A nanobody against a Kiloniella chalcone isomerase domain-containing protein

Let's begin with a tryptophan. It sits on a strand of our target, a chalcone isomerase domain-containing protein from Kiloniella, and side chains from our binder, a nanobody, gather around it. Nothing here is measured: the structures and the binding outcomes are all computed predictions.

Here is the target: MSSPATGNELVAKHVPSAQAVGKGRLSILFWDVYDAVLLAPNGQWNIAPPFALSLTYLRDINGRDIADKSAEEIRNLGLDDEVKLAAWHNQMLNIFPDVKEGTNLTGIYAENGESIFFHKDKEIGRISDPDFGRYFFDIWLNPKTSAPQLRAKLLGQS

And here is the starting nanobody: QLQLVETGGGLVKPGGSLRLSCVVSGFTLSSYIMAWVRQAPGKELEWVSSISGDDGETYYEDSVKGRFTISTDNAKNTLYLQMSSLKPEDTAVYYCARGFLLGGEFDYWGQGTQVTVSS

Folding the sequences together gives this model.
């Protein structure tokens, strides 16, 4: 039936034959935070790009806090280059908007190694360093993610 | 640097009241879920109450409902727990903790403040 891939032509431009791998909801205690969908060629994810992660937020979050937490998670996943992390943090601060209930943000890890960010159908920025994409999408997809139940659902492993 | 510092603990008689404060620095409360968690001597951590930073929605563990009130003052970056009708079983170290919206667990904790309810 319908899938996020058929409703998002921008993902299809960067992720050939994009189909849902899995989907899940991030919750903390009693609060639902966002719904997430992992999209990959033919619905089969591997570590290498291309693929996309599409989040639909269920609560209000400042873009600054999204960028701050993303940098913290990248560090916790093992990045020990603080100069590079600071540069990525500044780029995320300039790209990530404040979100509200219903806001859709999509990150695409493209074949050329770029991370491309969309608010609905509008591109809001890119980070070209392929190391960024590896660490950034690992926030959700690394086995050591802080959200292992969400990871399992995104990978279709419930 | 991220810090959460609890204050306001002390010795109080059963039926008394205390107000705990948690001053945060290095982040703003409005994007996070904040919690009070307690640990009685020799016991596991027990969640007490939580509040969302975006709309102020609150939840309470059943044994403290009606006696404890969680709140925030975003201008002062401070989380509060107003405790009333205190009982000996409320004796514990009380920690404030930050929950984050990309992960499902509390990622930063304060050092705790002791509350002792005793005759």

Numbering runs sequentially along each chain and follows no antibody scheme. Our tryptophan is the target's Trp31, surrounded by the binder's Ile33, Ser50, Ser52, Glu57 and Tyr59. Nearby, the binder's CDR2 loop meets target Arg59, while CDR3 reaches a helix bearing target Lys69.

The first trial swaps Gly103 to Leu in CDR3, which renders the binder more potent in predicted binding. The glycine only grazes the target, whereas leucine rests against target Glu73, Ile139, Ser146 and Ala147, probably filling space that glycine leaves empty. Two salt bridges disappear elsewhere and backbone hydrogen bonds appear. Leu103 carries forward in our running best.

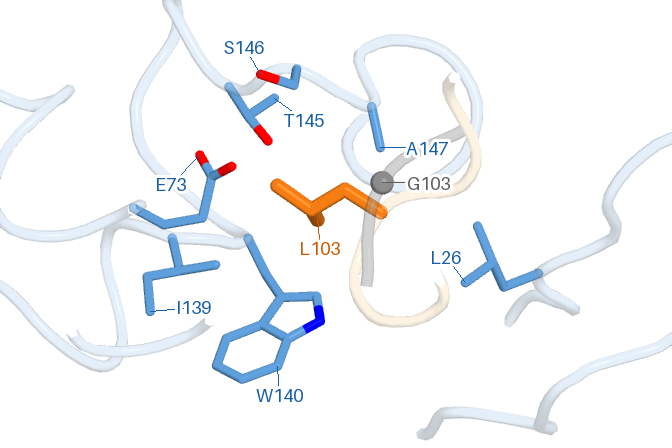
Gly103 to Leu, with the old residue gray, the new one orange, and target residues including Glu73, Ile139 and Ser146 blue. The close-ups each come from a single predicted structure, whose polar contacts are dashed; some don't hold up in repeat predictions, and the text doesn't count them.

Next come Leu101 to Phe and Leu102 to Gly, both in CDR3. In silico, affinity declines sharply relative to the running best. Leu101 lies against target Val33 and Ile61, and Leu102 against target Lys69, Ile139 and Trp140. The variant cannot be placed reliably, so crowding by the ring and loss of a buried leucine both remain possible causes.

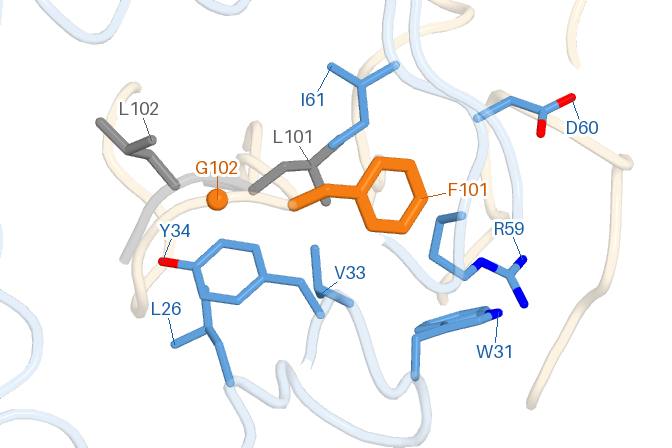
Leu101 to Phe and Leu102 to Gly, with target Val33, Tyr34 and Ile61.

The binder is then modified through Ser30 to Gln in CDR1 and Gly104 to Tyr in CDR3, and its predicted affinity falls steeply. Ser30 only brushes target Arg59, and Gly104 skims the target strand from Leu26 to Ile28. There may be no room for tyrosine, but without a dependable complex we cannot blame either swap.

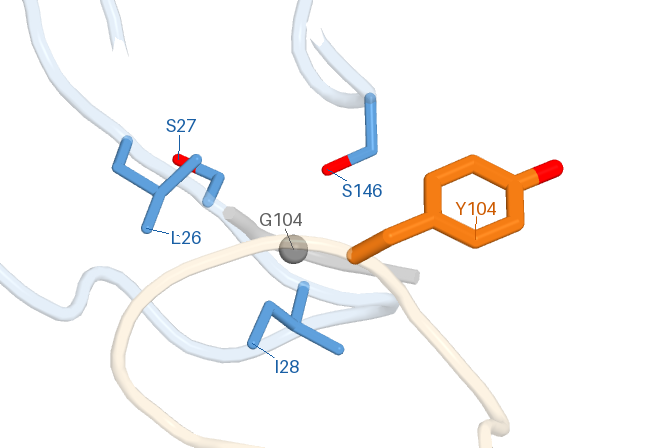
Gly104 to Tyr beside target Leu26, Ser27 and Ile28.

The modeled complex suggests that Ile33 to Trp in CDR1, with Glu105 to Leu in CDR3, greatly loosens binding. Ile33 nestles among target Ile28, Trp31 and Arg59, while Glu105 hardly reaches target Ser146. An indole could overfill the isoleucine's space, though the new contacts are uncertain and the second swap may contribute.

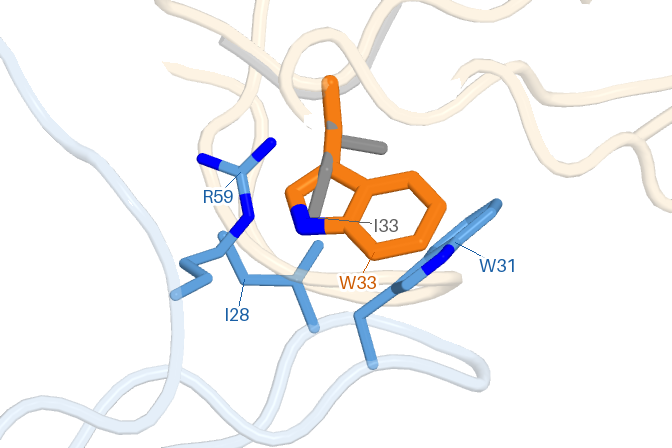
Ile33 to Trp, laid onto the earlier design's pose, with target Ile28, Trp31 and Arg59.

With Ser52 to Asp in CDR2, the binder is predicted to grip the target far worse. The serine touches target Trp31 and hydrogen-bonds to Arg59; the variant finds no convincing placement. An acid beside arginine sounds attractive, but this binder loop already carries Asp54, Asp55 and Glu57, and another may concentrate too much negative charge.

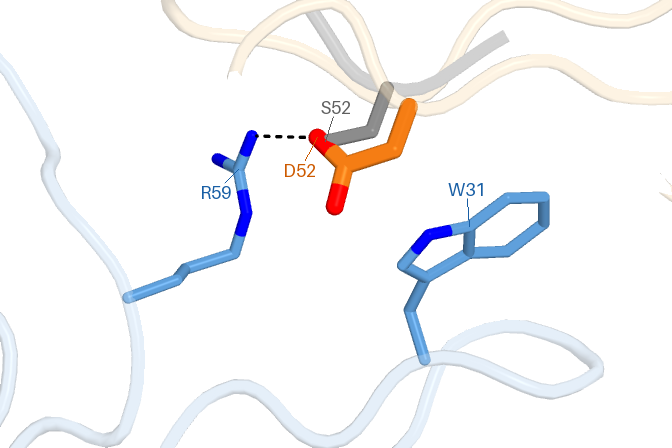
Ser52 to Asp with target Trp31 and Arg59.

Swapping Asp54 to His in CDR2 and Arg98 to Gln in CDR3 renders the binder much less potent in computed binding. Asp54 forms a salt bridge with target Arg59 and a hydrogen bond to the backbone of Asp60. Arg98 sits near the like charge of target Lys69. Losing the bridge may outweigh any relief from repulsion, but there is no trustworthy structure to check.

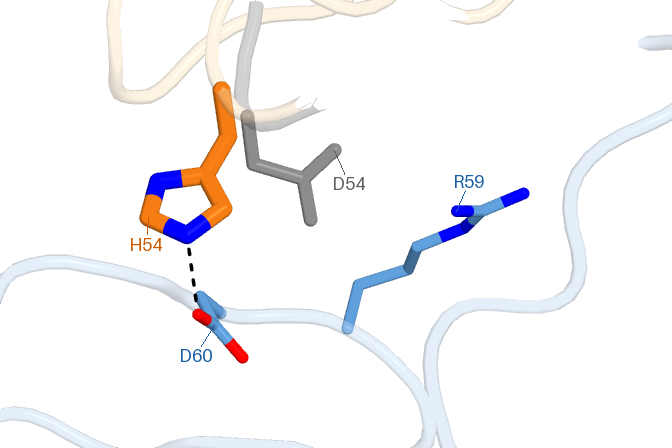
Asp54 to His with target Arg59 and Asp60.

Now take Leu101 to Tyr and Tyr108 to Asp in CDR3. In silico, affinity declines relative to the running best. Tyr101 keeps target Ile61, leaves Val33 and reaches the helix, hydrogen-bonding to the backbone of Asp65 and Ile66. Asp108 gains a salt bridge with target Lys69 but replaces a hydrogen bond to Glu72 with a nearby like charge. The new polar contacts apparently fail to repay those costs.

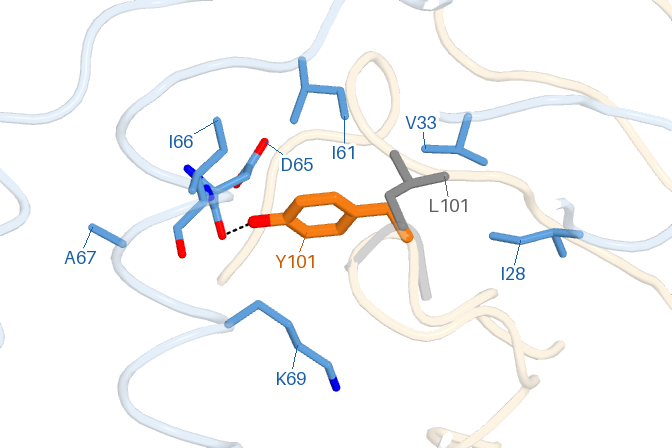
Leu101 to Tyr among target Val33, Ile61, Asp65 and Ile66.

In the next trial the binder changes through Tyr59 to Leu in CDR2, and its expected affinity falls a long way. The tyrosine lies against target Phe30 and Trp31. Leucine's position is unresolved, but a branched side chain plausibly substitutes poorly for a flat ring among aromatics.

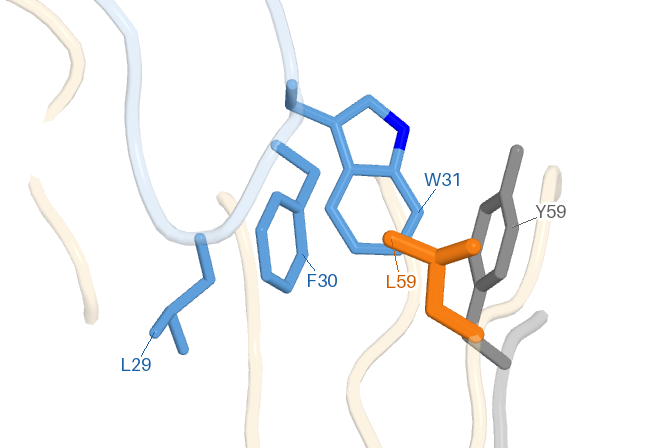
Tyr59 to Leu with target Leu29, Phe30 and Trp31.

Modeling suggests that Phe100 to Leu in CDR3 loosens binding considerably versus the running best. The phenylalanine leans on target Lys69 and Glu73. Leucine may fit that charged helix face badly, although with no reliable arrangement for the variant, the contacts don't settle why.

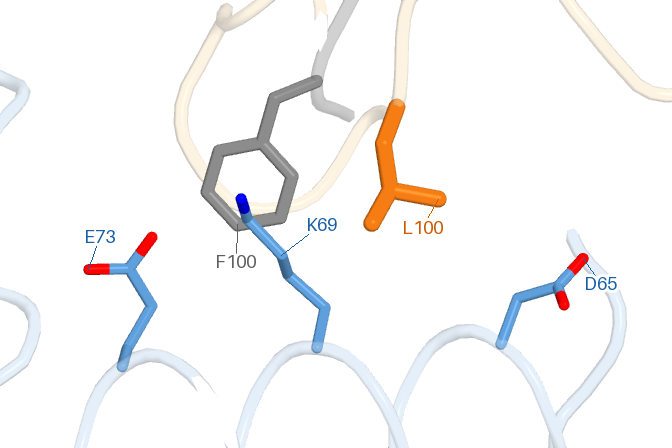
Phe100 to Leu with target Asp65, Lys69 and Glu73.

With Thr28 to Lys in CDR1 and Glu105 to Leu in CDR3, the binder's modeled grip is far worse. Thr28 only skirts target Asn62 and Asp65, as Glu105 does Ser146, and the variant has no clear binding position. Such faint contacts don't explain the loss. Leu105 has now appeared in two much weaker predictions, but never alone.

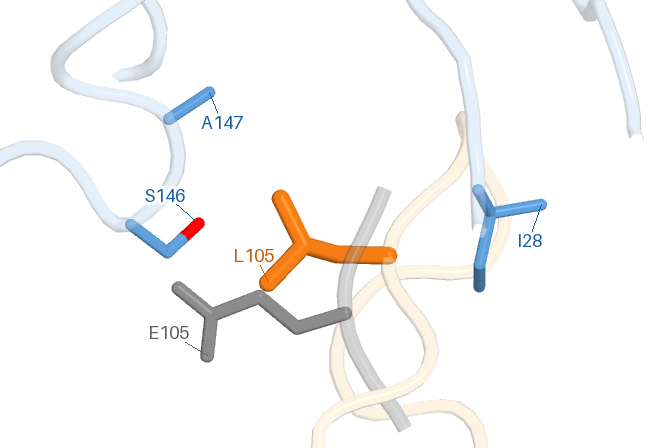
Glu105 to Leu with target Ile28, Ser146 and Ala147.

Leu102 to Tyr in CDR3 is predicted to render the binder less potent. Tyrosine keeps the backbone hydrogen bond to target Tyr34 and the contacts with Lys69 and Trp140, adding Ile66 and a hydrogen bond to Ser70. However, it loses target Ile139, and the binder's Leu103 loses Ser146. The larger ring seems to disturb a fit that suits leucine.

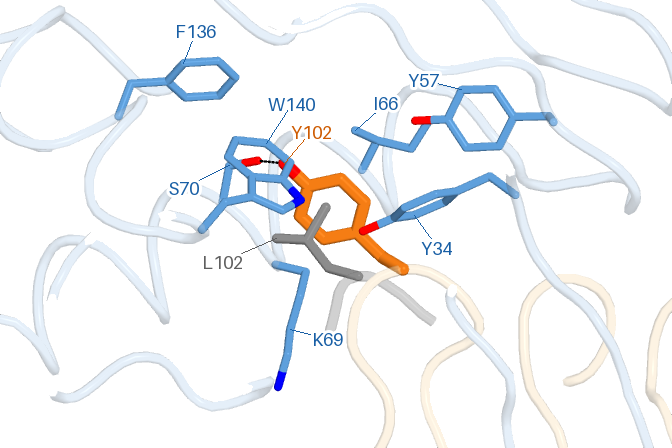
Leu102 to Tyr among target Tyr34, Ile66, Ser70 and Trp140.

We then pair Ser52 to Asn in CDR2 with Leu103 to Gly in CDR3, and in silico, affinity drops far below the running best. No credible complex emerges. Glycine gives up the leucine's packing around target Ile139, which probably hurts, given the first trial. Asparagine may also upset the serine's hydrogen bond to target Arg59.

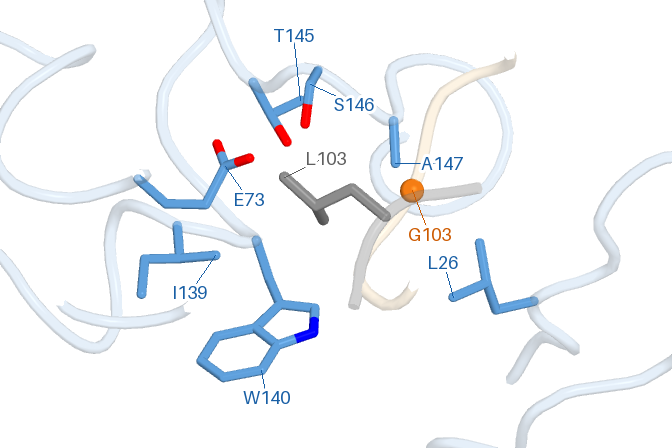
Leu103 to Gly with target Glu73, Ile139, Ser146 and Ala147.

The binder is next modified through Tyr59 to Trp, and its computed affinity falls heavily. The tyrosine's contacts with target Phe30 and Trp31 again give way to an uncertain placement. Since both leucine and tryptophan fare poorly, this CDR2 position appears to need a particular size and shape.

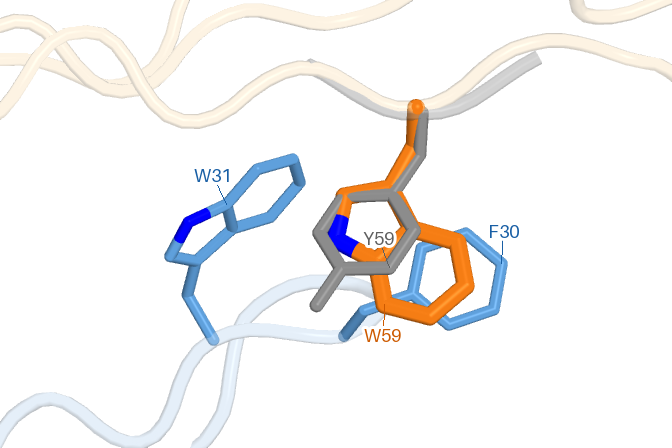
Tyr59 to Trp with target Phe30 and Trp31.

The modeled complex suggests that Phe100 to Ser with Glu105 to Tyr, both in CDR3, greatly tightens binding. Serine surrenders the ring's packing against target Lys69 and Glu73, only grazing Ile28 and Lys69. Tyr105 hydrogen-bonds to both Lys69 and Glu73 and settles against Ser146, which the glutamate scarcely reached. Perhaps the small serine lets tyrosine take over the helix face, but neither swap is tested alone. Both join the running best.

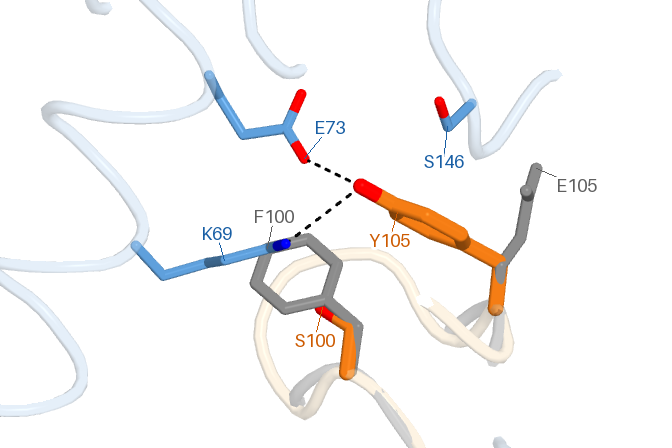
Glu105 to Tyr and Phe100 to Ser with target Lys69, Glu73 and Ser146.

With Ser52 to Asp and Asp54 to Ser in CDR2, the binder is predicted to grip the target better, and both swaps stay. Asp52 keeps the contact with target Trp31 and turns a hydrogen bond to Arg59 into a salt bridge, while position 54 makes the opposite exchange. Recall that Asp52 alone fares badly. Moving the charge may work where adding one does not, although CDR3 has also changed since that trial.

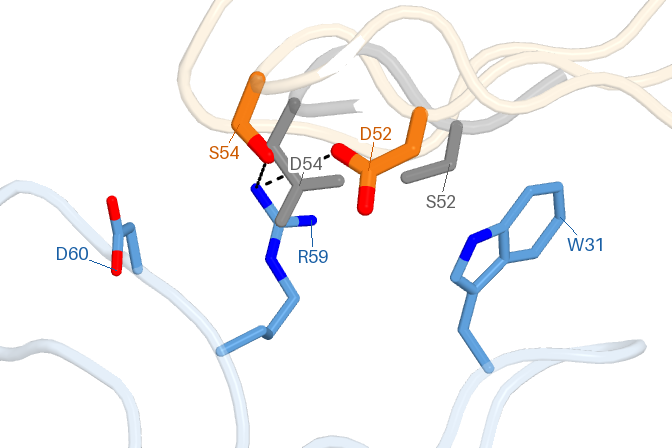
Ser52 to Asp and Asp54 to Ser with target Trp31, Arg59 and Asp60.

That gives us the best design overall, carrying Asp52, Ser54, Ser100, Leu103 and Tyr105. Its interface is modeled with confidence, and its predicted binding is far better than at the start.

Here is its sequence: QLQLVETGGGLVKPGGSLRLSCVVSGFTLSSYIMAWVRQAPGKELEWVSSIDGSDGETYYEDSVKGRFTISTDNAKNTLYLQMSSLKPEDTAVYYCARGSLLLGYFDYWGQGTQVTVSS

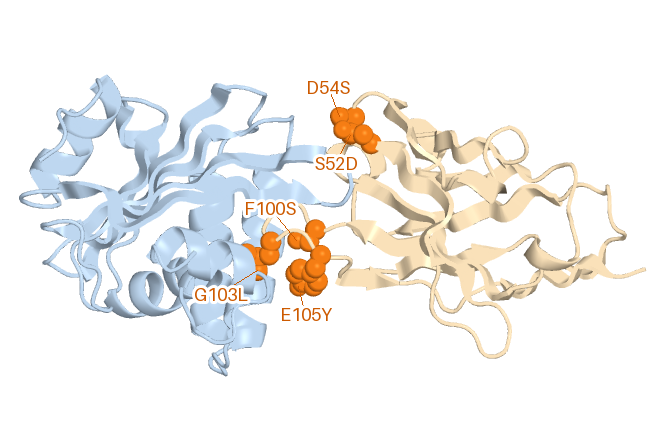
The whole final complex, with the target pale blue, the binder pale orange and the side chains that differ from the start as orange spheres.

So what does this target want? Around its Phe30 and Trp31, the predictions favor a binder tyrosine at 59, accompanied by Ile33 and the framework's Trp47. At target Arg59, they favor one aspartate and one serine across binder positions 52 and 54, preferably with the acid at 52. In CDR3, they favor leucines at 101, 102 and 103 to cover target Val33, Ile61, Ile139 and Trp140, and a small Ser100 paired with a Tyr105 that hydrogen-bonds to the charged helix.

The predictions argue against acids at both 52 and 54, leucine or tryptophan at 59, leucine alone at 100, and rings or glycine within the run of leucines. An extra hydrogen bond is not expected to be enough when it costs the binder a close hydrophobic fit.